Scientist: The target is adenine phosphoribosyltransferase from Ecdysozoa: MSSDKEDIEFLKGCLKSYPDFPNKGILFQDIFSLLSQPEAFGKLKKLLVSRAKTVAPQIDVVVGLDSRGFLFGPIIALELGIPFLPVRKKGKLPGKVFTESYQLEYGEDILEMQDGVIKEGQKALIVDDLIATGGTMEAACKLVQRAGGSVSCCLVVIELTELRGREKLVAPVEYLMQY

The starting design is a 94-residue minibinder: SRADEVRAFADALRREFPGVAAAAIERDGELFVIVAILSYRGVDPDLPPPPGDSDDPSGFLQILFPPDVDIAELRDEMINKKEMRETARALRDQ

This is the structural model for those sequences.
């Protein structure tokens, strides 16, 4: 029987690193590699589901960010027996949508969520693989709020702590690993 | 100091590449820069849009500065010799 700490250490060991890419002294960390290793993926699923239950025990919906939140969000939603709802880049969702622009250092981008999929007072868990500057997560939080819901927690596999993305969010950030 | 040079490196990446978030870190006696690519086209505007226009990073970079690494040379390679643009292309295409 392995603890969460042991499982996280296992996942860190499974995260494939590409030394000297593109140049000497650079290490590329490939988050997607965790999914190609079934034991790592299994532990990743268990940890994400357990963390969601612990930090946000009364969640009505799971919201996933385009595109890698779609890898984890539906899995969590299935295990909790609740809906999964996507947040996508502009023009990717059918029907009436809420839109939210967010400011990046290089400009502006637009995210959408479908109208009528969140009911007033519903609590959302927002999921993505990684949080960096927090811009897309902030926009997702605003979309949930505009739809009448609230954000209980933002759950990620990896938080890049020094980019301070959590500081702009209305909800706490939960993570498995920090860098 | 070397730490000041690493911070300047992170600052230069942010200034040169709008699609990059970067922070310099000193941890356990090591100096490195964490880099997240927020937009591939924000790093290299000549890249074609991906199918579905997704700019989601699949990973992140750690740039290491052990004593034998010439910070100025690495900065020149990443910024002026287009290694950052080639990195964005490679990550986008995986």
């Amino acid at each position: 029987m392995s603890s969460d700490k042991e499982d996280i250490e296992f996942l860190k060991g499974c995260l494939k690193s590409y030394p000297d890419f593109p140049n000497k002294g650079i290490l590329f960390q490939d988050i997607f590699s965790l999914l190609s290793q079934p034991e790592a993926f299994g532990k990743l699923k268990k940890l994400l589901v357990s963390r969601a239950k612990t930090v946000a025990p009364q969640i009505d919906v799971v919201v996933g960010l385009d595109s890698r939140g779609f890898l984890f969000g539906p899995i969590i939603a299935l295990e909790l027996g609740i809906p999964f709802l996507p947040v996508r880049k502009k023009g990717k969702l059918p029907g009436k949508v809420f839109t939210e622009s967010y400011q990046l250092e290089y400009g502006e981008d637009i995210l959408e969520m479908q109208d009528g999929v969140i009911k007033e007072g519903q609590k959302a868990l927002i999921v993505d693989d990684l949080i960096a500057t927090g811009g897309t997560m902030e926009a997702a939080c605003k979309l949930v709020q505009r739809a009448g819901g609230s954000v209980s927690c933002c759950l990620v596999v990896i938080e890049l702590t020094e980019l301070r993305g959590r500081e702009k969010l209305v909800a706490p950030v939960e993570y498995l690993m920090q860098y | 100091s070397r730490a000041d040079e690493v911070r300047a490196f992170a600052d230069a990446l942010r200034r040169e590449f709008p699609g990059v978030a970067a922070a310099a870190i000193e941890r356990d006696g090591e100096l490195f820069v964490i880099v997240a690519i927020l937009s591939y086209r924000g790093v290299d505007p000549d890249l074609p849009p991906p199918p579905g226009d997704s700019d989601d990073p699949s990973g992140f970079l750690q740039i290491l500065f052990p004593p034998d690494v010439d910070i100025a040379e690495l900065r020149d390679e990443m910024i002026n010799k287009k290694e950052m643009r080639e990195t964005a292309r490679a990550l986008r295409d995986q």

How does it sit on the target?

Colleague: Its third strand pairs with the target's backbone, binder Phe60, Gln62 and Leu64 hydrogen-bonding to target Gln29, Leu27 and Gly25. The preceding loop reaches target Arg68, the first two strands meet target Leu160, Glu162 and Leu163, and helices cover target Pro22, Asn23, Ile26 and Phe28. These structures, and every gain, loss or neutral effect, are computed rather than measured.

Scientist: What does D56R do, in the loop before the third strand?

Colleague: It is predicted to stabilize the complex greatly. Binder Arg56 keeps the aspartate's backbone hydrogen bond to target Arg68 and adds salt bridges to target Asp128 and Asp129, which probably outweigh repulsion from Arg68. Neighbouring loop residues gain polar contacts too. This becomes the best design so far, the base for subsequent mutations.

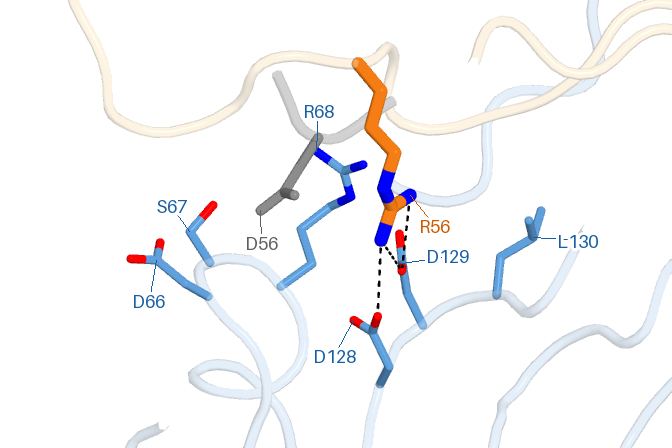
D56R, with the old side chain gray, the new one orange, and target residues including Arg68, Asp128 and Asp129 blue. Only one of the repeated predictions is pictured each time, with dashes for its possible hydrogen bonds; the discussion ignores those that don't recur across predictions.

Scientist: And F60G, in the third strand?

Colleague: The prediction is a large destabilization. Binder Phe60 nestles against target Gln29, Leu130, Ile158, Leu160 and Tyr179. With glycine, the binder cannot be placed reliably, plausibly because this mostly hydrophobic pocket is left empty.

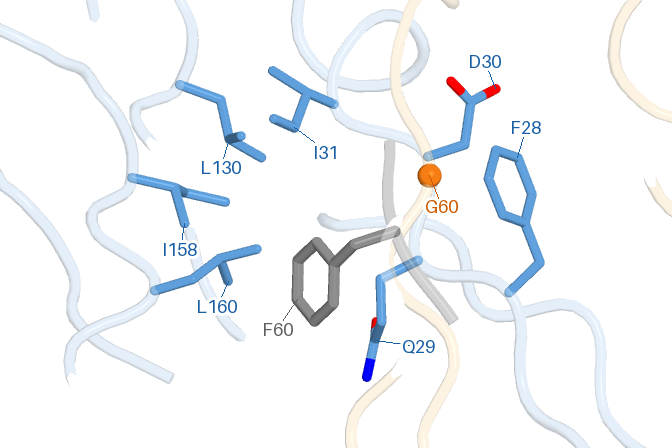
F60G laid onto the earlier design's pose, near target Leu130, Ile158 and Leu160.

Scientist: What about R27F, in the first strand?

Colleague: That is predicted to destabilize the complex. Binder Arg27 only grazes target Tyr179, and phenylalanine finds no lasting partner. Binder Asp53 also stops resting against target Lys92, but these changes explain little.

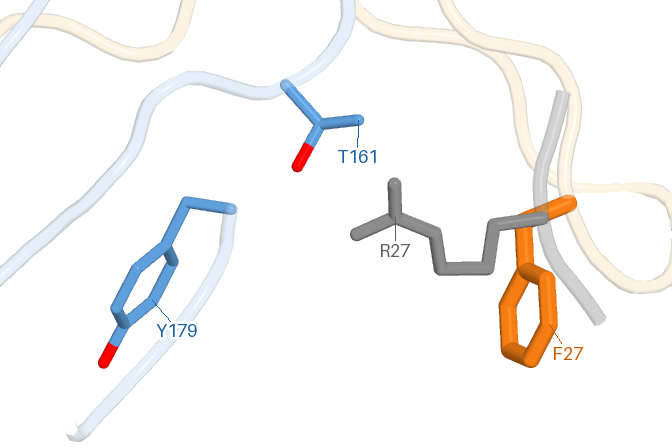
R27F beside target Thr161 and Tyr179.

Scientist: How does the loop mutation P57Y fare?

Colleague: It is predicted to destabilize the complex severely. Tyrosine keeps proline's contacts with target Phe28 and Arg68 and hydrogen-bonds to target Asp30, while binder Ser58 loses its own bond to Asp30. Proline's rigidity may be what holds this loop in shape.

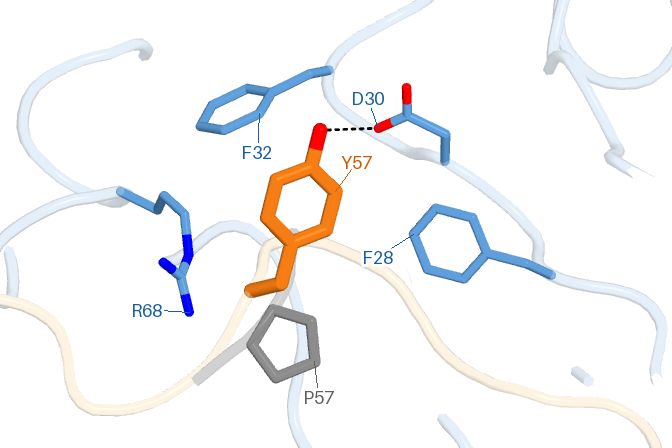
P57Y among target Phe28, Asp30, Phe32 and Arg68.

Scientist: What happens with F60D?

Colleague: A much less stable complex is predicted. Where phenylalanine filled the pocket, aspartate yields no dependable binding arrangement. Burying a charge among the target's nonpolar side chains is probably costly.

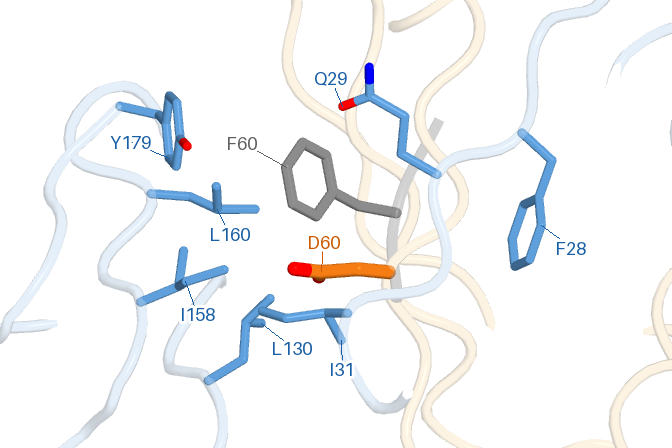
F60D with target Leu130, Ile158, Leu160 and Tyr179.

Scientist: And L38Y, in the loop after the second strand?

Colleague: This mutation is expected to destabilize the complex. Leucine brushes target Ala132 and Thr133, whereas tyrosine lies against target Leu104, and binder Asp53 loses its packing with target Lys92. The larger ring may disturb the loop's fit.

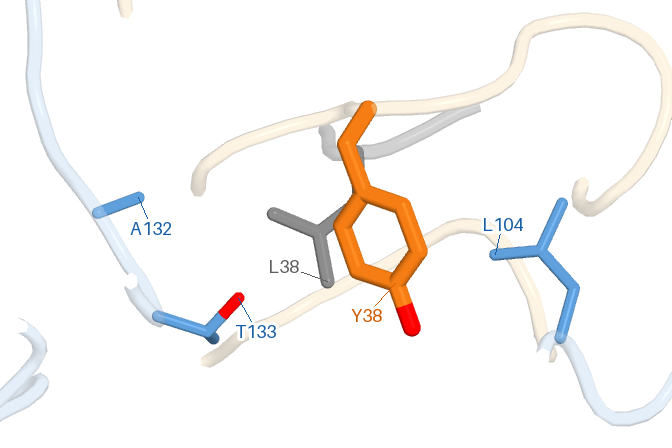
L38Y near target Leu104, Ala132 and Thr133.

Scientist: What does A21L do in the first strand?

Colleague: Strong destabilization is predicted. Alanine's methyl group sits against target Leu163, and the leucine design has no trustworthy placement. That suggests too little room for a bulky, branched side chain.

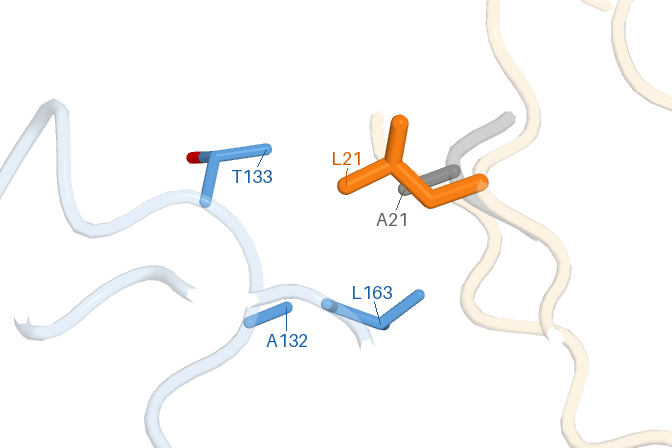
A21L beside target Ala132, Thr133 and Leu163.

Scientist: How about the loop mutation D53Y?

Colleague: Predicted stability is about the same, so the mutation is not kept. Aspartate forms salt bridges with target Arg88 and Lys92 but lies near the like-charged target Asp66. Tyrosine makes no persistent contact, so lost attraction and relieved repulsion may cancel.

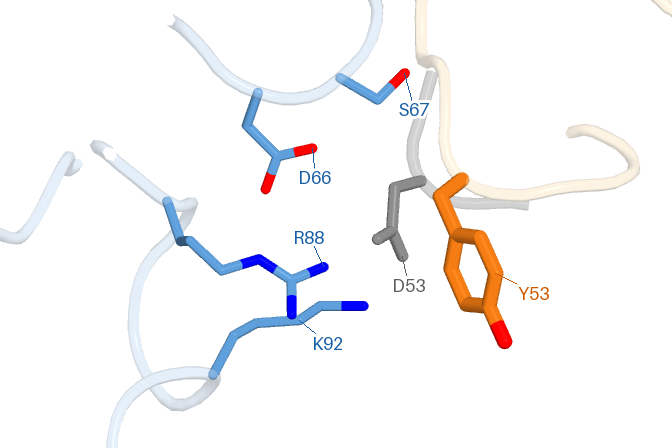
D53Y with target Asp66, Arg88 and Lys92.

Scientist: And I34F, in the second strand?

Colleague: It is predicted to destabilize the complex. Isoleucine leans on target Leu160, while phenylalanine meets target Tyr179 instead. The ring may fit less well at the edge of the pocket that holds binder Phe60.

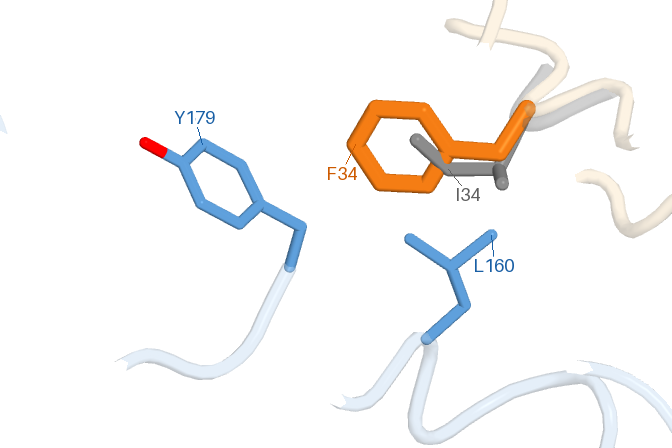
I34F near target Leu160 and Tyr179.

Scientist: What comes of E83Y, in the third helix?

Colleague: The computed effect is neutral, and glutamate stays. Both side chains lie against target Asn23, but tyrosine trades a hydrogen bond to that residue for one to the backbone of target Lys24, apparently an even exchange.

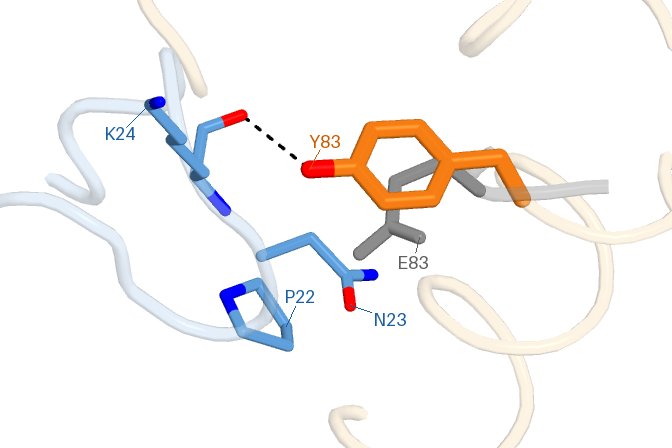
E83Y beside target Pro22, Asn23 and Lys24.

Scientist: What about G59A, in the third strand?

Colleague: The complex is predicted to be destabilized. Glycine skims target Phe28, Gln29 and Ile31, and alanine presses against Phe28. Meanwhile binder Ser54, Arg56 and Ser58 lose polar contacts with target Arg68, Asp129 and Asp30, respectively, suggesting that the added methyl displaces the loop.

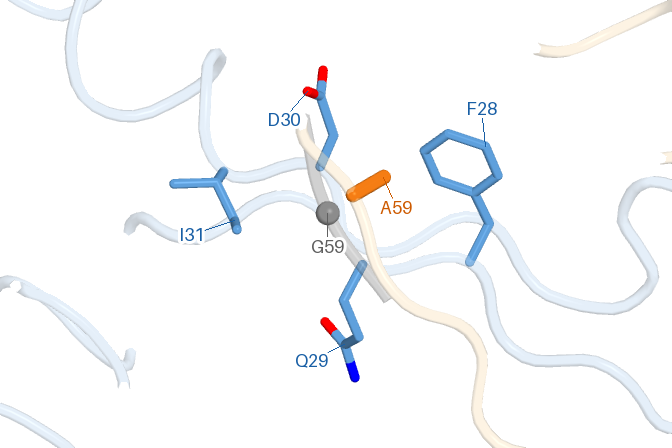
G59A with target Phe28, Gln29, Asp30 and Ile31.

Scientist: How does L74R fare, in the second helix?

Colleague: It is predicted to stabilize the complex. Leucine scarcely reaches target Lys24, whereas the longer arginine hydrogen-bonds to its backbone, perhaps anchoring the helix. Binder Leu91 and Gln94 gain contacts with target Pro22 and Phe21, though binder Met78 leaves target Ile26. The best design so far now carries D56R and L74R.

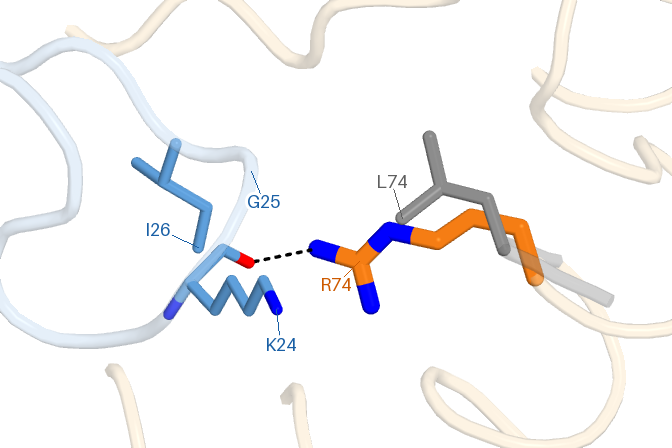
L74R near target Lys24, Gly25 and Ile26.

Scientist: And F32R, in the second strand?

Colleague: Essentially no change is predicted, and it is not carried forward. Phenylalanine has no consistent target partner and arginine merely grazes target Leu27, so the position seems peripheral.

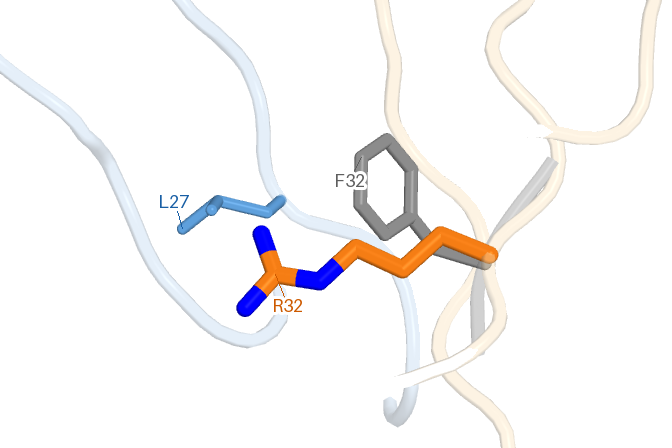
F32R beside target Leu27.

Scientist: What does F60M do?

Colleague: Methionine is predicted to destabilize the complex. It preserves the backbone pairing with target Gln29 and touches target Ile158 and Tyr179, but loses phenylalanine's packing against target Gln29, Leu130 and Leu160. A flexible hydrophobic chain seems only a partial substitute for the ring.

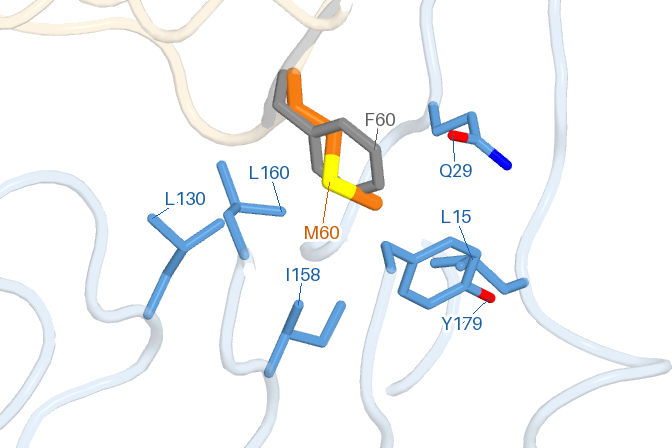
F60M among target Gln29, Leu130, Ile158, Leu160 and Tyr179.

Scientist: And A21Q?

Colleague: Destabilization is predicted. Glutamine keeps alanine's contact with target Leu163 and adds target Thr133, but binder Ser54 and Ser58 lose contacts with target Arg68. Extra bulk probably shifts the binder, although flexible glutamine may be easier to accommodate than leucine.

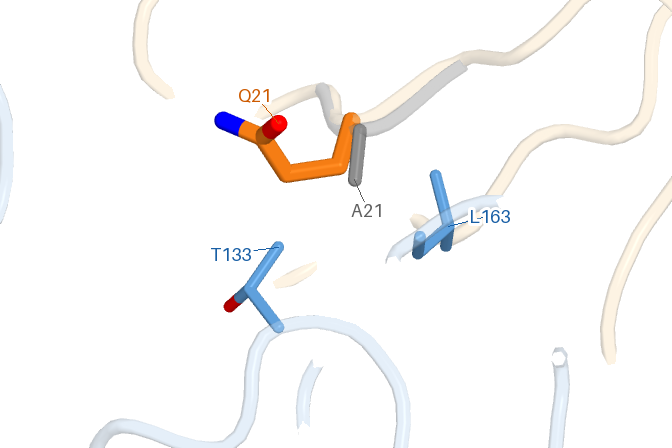
A21Q near target Thr133 and Leu163.

Scientist: Which design comes out best overall?

Colleague: The one with D56R and L74R, predicted to form a far more stable complex than the starting design: SRADEVRAFADALRREFPGVAAAAIERDGELFVIVAILSYRGVDPDLPPPPGDSDRPSGFLQILFPPDVDIAERRDEMINKKEMRETARALRDQ

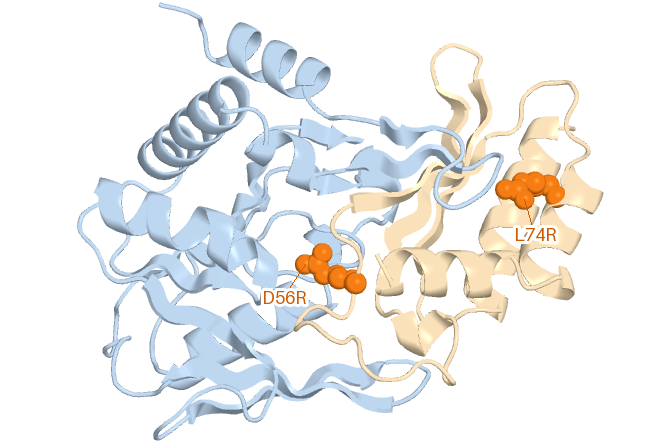
The whole final complex, with the target pale blue, the binder pale orange, and binder Arg56 and Arg74 as orange spheres.

Scientist: So what does this target want from a binder?

Colleague: The predictions favor a strand paired with the target's backbone from Gly25 to Gln29, with binder Phe60 filling the pocket of target Leu130, Ile158, Leu160 and Tyr179. They also favor arginine at binder position 56, facing target Asp128 and Asp129, and at 74, donating a hydrogen bond to the backbone of target Lys24.

Around those anchors, they favor keeping the binder's small Ala21 and Gly59, rigid Pro57, and aliphatic Ile34 and Leu38. Binder positions 32, 53 and 83 tolerate the replacements tried, without predicted gain. The changes to avoid are losing the ring at 60, adding bulk at 21 or 59, and placing aromatics at 27, 34, 38 or 57, even where the new side chain makes a fresh contact.